Side-chain replacements in a nanobody against a Vagococcus EIIB protein

The target is a PTS EIIB type-3 domain-containing protein from Vagococcus, possibly just one domain of it. The site combines a largely hydrophobic loop with nearby helical surfaces. Every structure and binding outcome here comes from prediction, with nothing measured.

Target: MKKAILIYGPTPILFGIGNNKKLVKAVQTKINEEGLHWEFDFDSTESDPEAILKQGNALIVVLPTLELTFDKSLLPQDQLLQLSSLEYHQNDISRIIAFMKKN

Starting nanobody: QVKLEESGGGSVQTGGSLRLTCAASGRTFIILEMGWFRQAPGKEREFVSGIEWDVGIPGYADSVKGRFTISRDNAKNTVDLQMNSLKPEDTAIYYCAAQAVVRRGGRLVLENYWGQGTQVTVSS

Folding the sequences together gives this model.
Amino acid sequence: MKKAILIYGPTPILFGIGNNKKLVKAVQTKINEEGLHWEFDFDSTESDPEAILKQGNALIVVLPTLELTFDKSLLPQDQLLQLSSLEYHQNDISRIIAFMKKN
Amino acid sequence: QVKLEESGGGSVQTGGSLRLTCAASGRTFIILEMGWFRQAPGKEREFVSGIEWDVGIPGYADSVKGRFTISRDNAKNTVDLQMNSLKPEDTAIYYCAAQAVVRRGGRLVLENYWGQGTQVTVSS
């Protein structure tokens, strides 16, 4: 069972344009529908790169609002997925699921 | 770091229209999202509409969908809210809000900013 997390940072969504819970639920639903051996949950480390690394996550998904402020330098680059604003706001999980199928 | 200034509020009759504008100004900043909240007397502040800055994806509260339209102008750092088919229930102070990346002490940080508010009054 491989683990993936969503880095949503300490800054909440100011406007009702995006929905982190909807994104996580959509990925979890698709994992179950396709029988993928993955878990996908919210980050529990308060966006701490060292703690994230120690958890042994196989995929780290980063929200577009954190593109400039989340420090990715300590993390394995081949395990990082930076969502675009379009992907996030359209709830487009296809790259996340494709990563899970390939890995 | 960023100042938000609203304009365009006022009084109209039920069924009328108003257009609100909010302009962002300040030192070097990158807008991520910008839009509007409102607060009616005796109620909590509520989300009205917002727009994601990079692509321009809008969002609306259910109570205003189909009546309000949000748009942005990247060159002017402004957001407009076109409010049509106004109802007495739309009477409130409307606050511009923005989430932006700014530089503090050599670091980039996310910050939220609020305007002073502009009154919208819809009479029956």
């Amino acid at each position: 069972m491989k683990k993936a997390i969503l880095i949503y940072g300490p800054t909440p969504i100011l406007f009702g344009i995006g929905n982190n819970k909807k994104l996580v639920k959509a990925v979890q639903t698709k994992i179950n529908e396709e029988g993928l051996h993955w878990e996908f949950d919210f980050d529990s480390t308060e966006s701490d790169p060292e703690a994230i690394l120690k958890q042994g996550n196989a995929l780290i998904v980063v929200l577009p609002t954190l593109e400039l402020t989340f420090d990715k330098s300590l993390l394995p680059q081949d395990q990082l997925l930076q969502l675009s604003s379009l992907e996030y706001h359209q709830n487009d999980i296809s790259r996340i699921i494709a990563f899970m199928k390939k890995n | 770091q960023v100042k938000l200034e609203e304009s365009g509020g006022g009084s109209v009759q039920t069924g009328g229209s108003l257009r609100l504008t909010c302009a962002a100004s300040g030192r070097t900043f990158i807008i991520l999202e910008m839009g509007w909240f409102r607060q009616a007397p005796g109620k909590e502040r509520e989300f009205v509409s917002g727009i994601e800055w990079d692509v321009g994806i809008p969002g609306y509260a259910d109570s205003v969908k189909g009546r309000f339209t949000i748009s942005r102008d990247n060159a002017k750092n402004t957001v407009d809210l076109q409010m049509n088919s106004l109802k007495p229930e739309d009477t409130a102070i409307y606050y511009c809000a923005a989430q932006a990346v700014v530089r503090r002490g050599g670091r980039l940080v996310l910050e939220n900013y609020w305007g002073q508010g502009t009154q919208v009054t819809v009479s029956s």

Numbering is sequential along each chain, not an antibody scheme. The target's loop runs from P12 to G16, with further patches around T65 and from S85 to H89. Replacements are always in the nanobody, and each mutant is made from and compared with the reference, the best design so far.

With V55I and I57P in CDR2, the modelled interface deteriorates. Originally V55 rests against target L86 and I57 against target H89, but the mutant cannot be placed reliably. Proline may distort the loop, though the pair leaves the cause open.

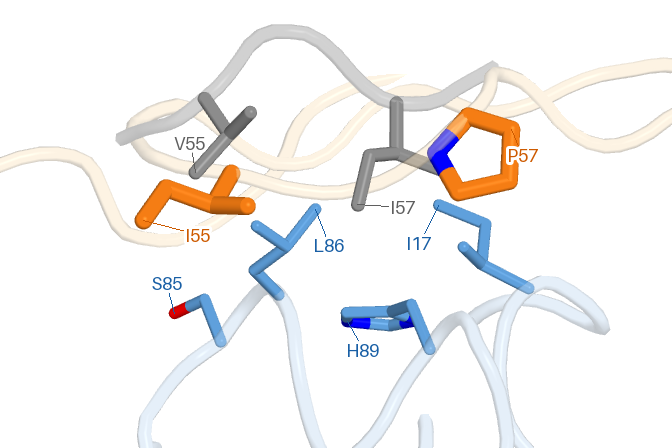
V55I and I57P overlaid on the earlier pose near target S85, L86 and H89, with old side chains gray, new ones orange and target residues blue. The close-ups each come from a single predicted structure, whose polar contacts are dashed; the text follows the consensus of the predictions, so the two can differ.

G50E and E52D, also in CDR2, greatly improve the modelled interface. G50 hardly reaches the target, whereas E50 lies against target F15 and hydrogen-bonds to the G16 backbone. The shorter D52 keeps target H89 but gives up S85, which now hydrogen-bonds to the nanobody's D54. These gains apparently outweigh lost contacts with target L86 and L68. This mutant becomes the reference.

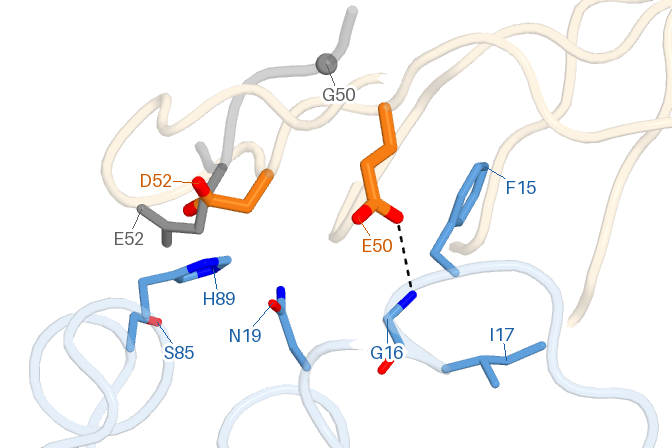
G50E and E52D with target F15, G16, S85 and H89.

The modelled interface deteriorates with D52Q. Both side chains touch target H89, but the nanobody's D54 no longer sits against target S85. A longer, neutral residue may shift this part of CDR2.

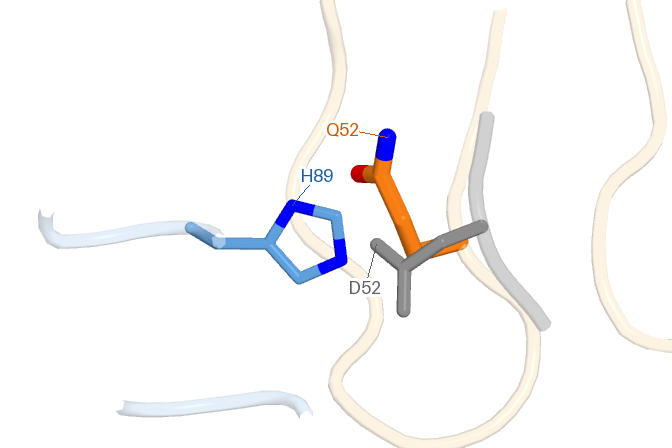
D52Q beside target H89.

Combining A98G and L110F in CDR3 makes the modelled interface deteriorate sharply, leaving no dependable pose. A98 only grazes target L14 and F15, as L110 does T65, L66 and T69, so the old contacts explain little. Extra flexibility or bulk could be upsetting the loop.

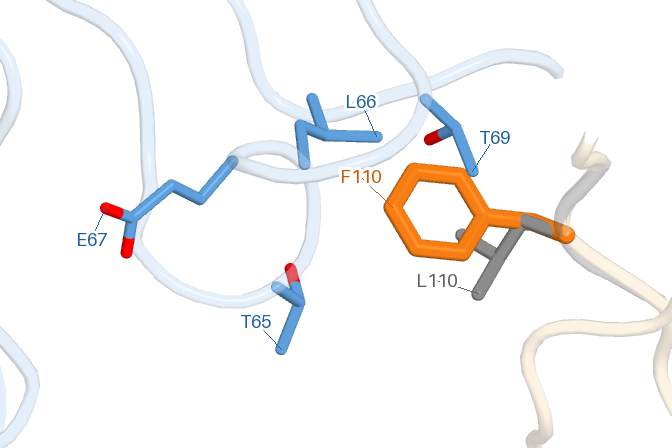
L110F overlaid on the earlier pose near target T65, L66 and T69.

Under the reversion E50G, the modelled interface deteriorates. The hydrogen bond to target G16 disappears, and target F15 loses most of its contact with position 50 as well as its contact with the nanobody's Q99. Since D52 is still present, this shows that E50 contributes in its own right.

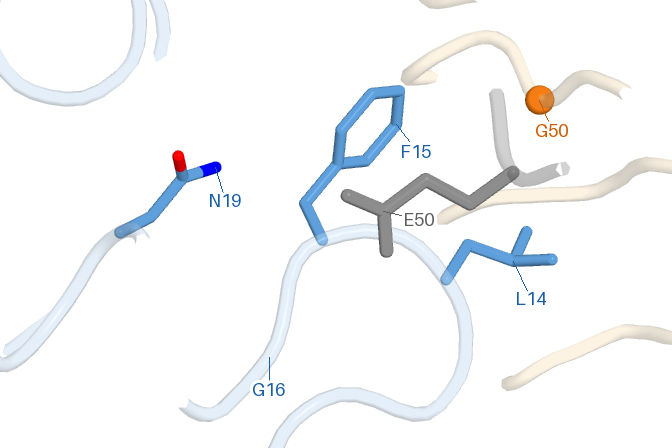
E50G near target F15 and G16.

For M34Y in CDR1 with A97V in CDR3, the modelled interface deteriorates badly. Position 34 stays at the fringe of target F15, V97 meets F15 more fully than alanine does, and the nanobody's V55 leaves target S85. These small changes do not explain the drop, although crowding within the nanobody might.

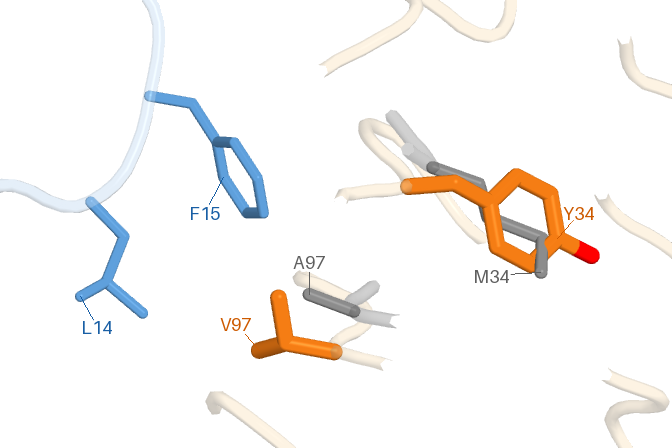
M34Y and A97V with target L14 and F15.

Pair E50Q with L110F and the modelled interface deteriorates severely. With no trustworthy pose, I cannot tell whether glutamine could keep the hold that E50 has on target F15 and G16. L110F is common to this mutant and an earlier one with an uncertain pose, which makes it a suspect, but it is never tested alone.

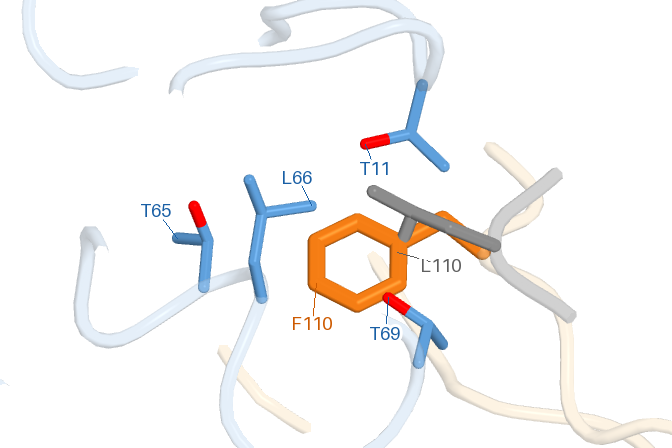
L110F near target T65, L66 and T69.

E50F together with Q99E causes the modelled interface to deteriorate. F50 touches target F15 and H89, but its ring cannot hydrogen-bond to G16. E99 gains a hydrogen bond to the target's L14 backbone, while the nanobody's D52 and D54 lose target H89 and S85. The CDR2 losses plausibly outweigh the gains.

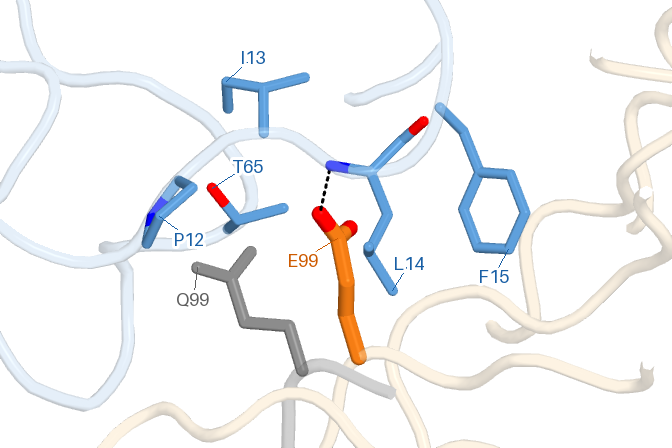
Q99E alongside target L14 and F15.

After N112D in CDR3, the modelled interface deteriorates. Contact with target L14 survives, but the hydrogen bond to the P12 backbone goes, as does the contact between the nanobody's V55 and target S85. The likely reason is that asparagine can donate a hydrogen bond to a backbone carbonyl and charged aspartate cannot.

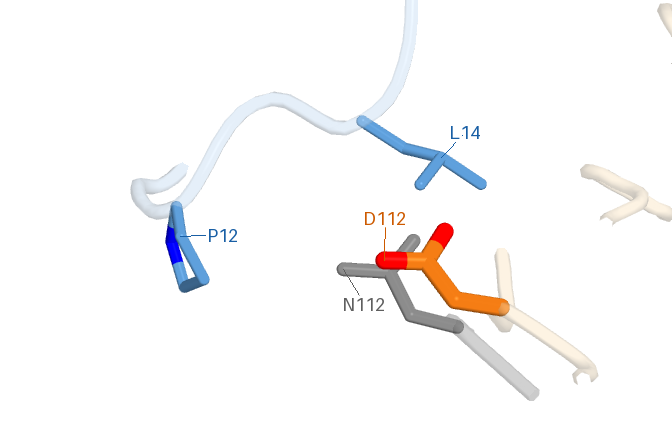
N112D with target P12 and L14.

E33Y in CDR1 improves the modelled interface markedly. Like glutamate, tyrosine touches target F15 and T65, but an aromatic ring probably suits that surface better than a partly buried charge. The nanobody's A97 also closes on F15, and its V55 moves from target S85 to H89. This is the new reference.

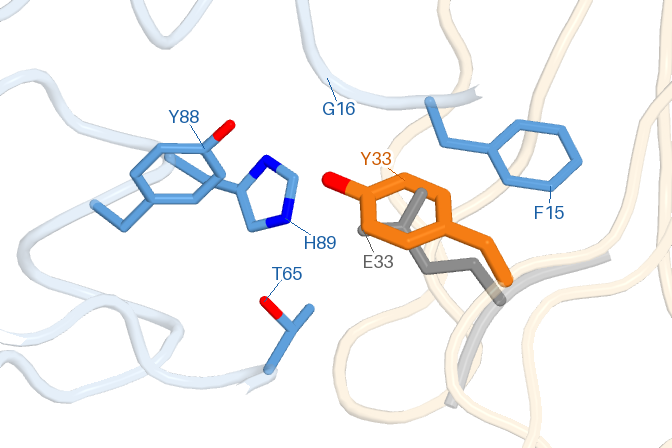
E33Y near target F15, T65 and H89.

I57Y leaves the modelled interface essentially unchanged. Tyrosine takes over isoleucine's contact with target H89, while the nanobody's A97 slips away from target F15. The larger ring seems to fit without adding anything, so the reference keeps I57.

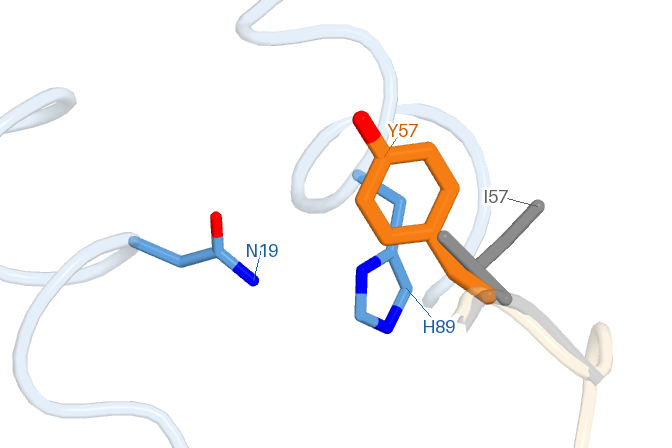
I57Y near target N19 and H89.

With Y33D and I57V, the modelled interface deteriorates steeply. D33 still touches target F15 but loses T65, and the nanobody's A97 loses F15. V57 keeps target H89. Trading the ring for an acid is the likelier cause, given the E33Y result, although I57V may contribute.

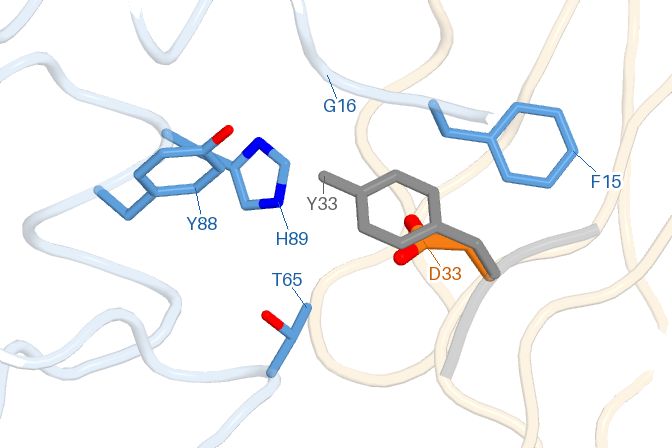
Y33D near target F15 and T65.

V55L plus Q99E improves the modelled interface. Where valine touches only target H89, the longer leucine spans S85, L86 and H89. Q99 simply rests on target F15, whereas E99 lies along L14 and F15 and hydrogen-bonds to their backbone, presumably accepting from the NH groups. The nanobody's F47 also comes against F15. Credit cannot be divided between the replacements, and both enter the reference.

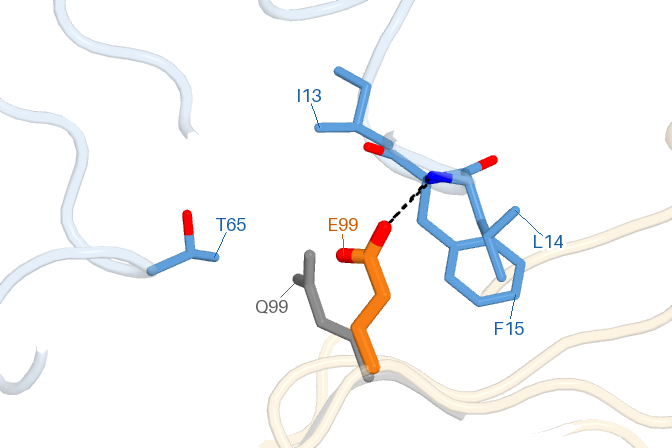
Q99E with target L14, F15 and T65.

The modelled interface deteriorates heavily with L32F in CDR1 and E50D. F32 extends leucine's contact with target T65 to P64 and L68, and the nanobody's Y33 gains a hydrogen bond to target H89. However, D50 keeps target F15 without the G16 hydrogen bond, perhaps because it is too short. Either replacement could be responsible, but the added contacts evidently do not compensate.

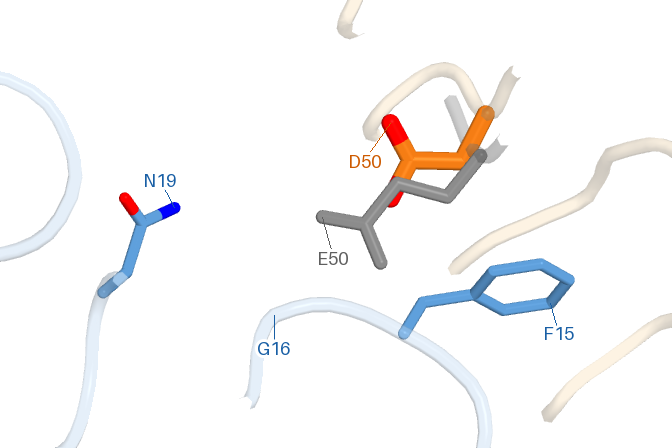
E50D near target F15 and G16.

When A97L is combined with L108S in CDR3, the modelled interface deteriorates substantially. L97 touches target L14 as well as F15, but the nanobody's F47 loses F15, its E99 loses the hydrogen bond to L14, and its D54 eases off target S85. Position 108 only brushes target L68 and T69 in either form. I suspect that L97 displaces its neighbours, though L108S could also alter the loop.

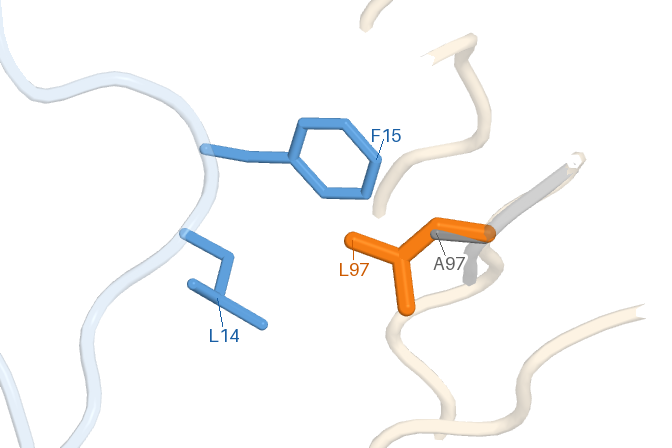
A97L beside target L14 and F15.

On introducing I57G, the modelled interface deteriorates. Glycine makes no lasting contact in place of isoleucine's with target H89. The nanobody's Y33 also trades target T65 for G16, and its D54 no longer rests on target S85. Together with the tolerated tyrosine, this suggests that position 57 needs a side chain to cover H89.

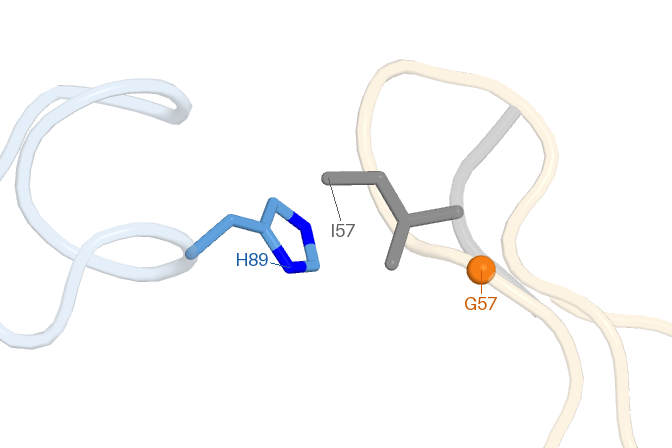
I57G beside target H89.

The best design overall carries E33Y, G50E, E52D, V55L and Q99E. Its modelled interface is greatly improved over the start and is predicted with confidence.

Final nanobody: QVKLEESGGGSVQTGGSLRLTCAASGRTFIILYMGWFRQAPGKEREFVSEIDWDLGIPGYADSVKGRFTISRDNAKNTVDLQMNSLKPEDTAIYYCAAEAVVRRGGRLVLENYWGQGTQVTVSS

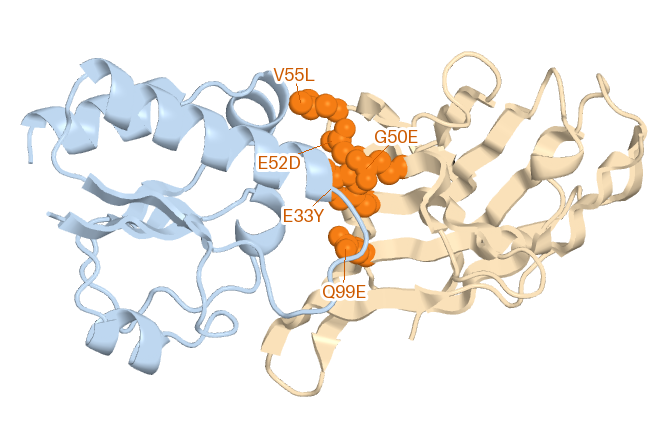
The final complex, with the target pale blue, the nanobody pale orange and side chains that differ from the start as orange spheres.

For this target, the predictions favor enclosing its L14 and F15 in nonpolar side chains, supplied by the nanobody's Y33, A97 and framework F37, F47 and W114. Position 33 does much better with tyrosine than with glutamate. The backbone of the same target loop takes polar partners of the right length and kind: E50 for G16, N112 as a donor for P12, and E99 for L14 and F15, though E99 is only tested in pairs.

At the target's S85 to H89 patch, the favored arrangement has the nanobody's D52 and D54 hydrogen-bonding to H89 and S85 respectively, L55 lying across the helix, and isoleucine or tyrosine at 57.

The predictions argue against glycine at 50 or 57, glutamine at 52 and aspartate at 112. They also caution against enlarging A97, L110F, proline at 57, an acid at 33 and other departures from E50, although much of that evidence comes from paired replacements. Extra contacts are no guarantee of a better modelled interface, especially when existing backbone hydrogen bonds are lost along the way.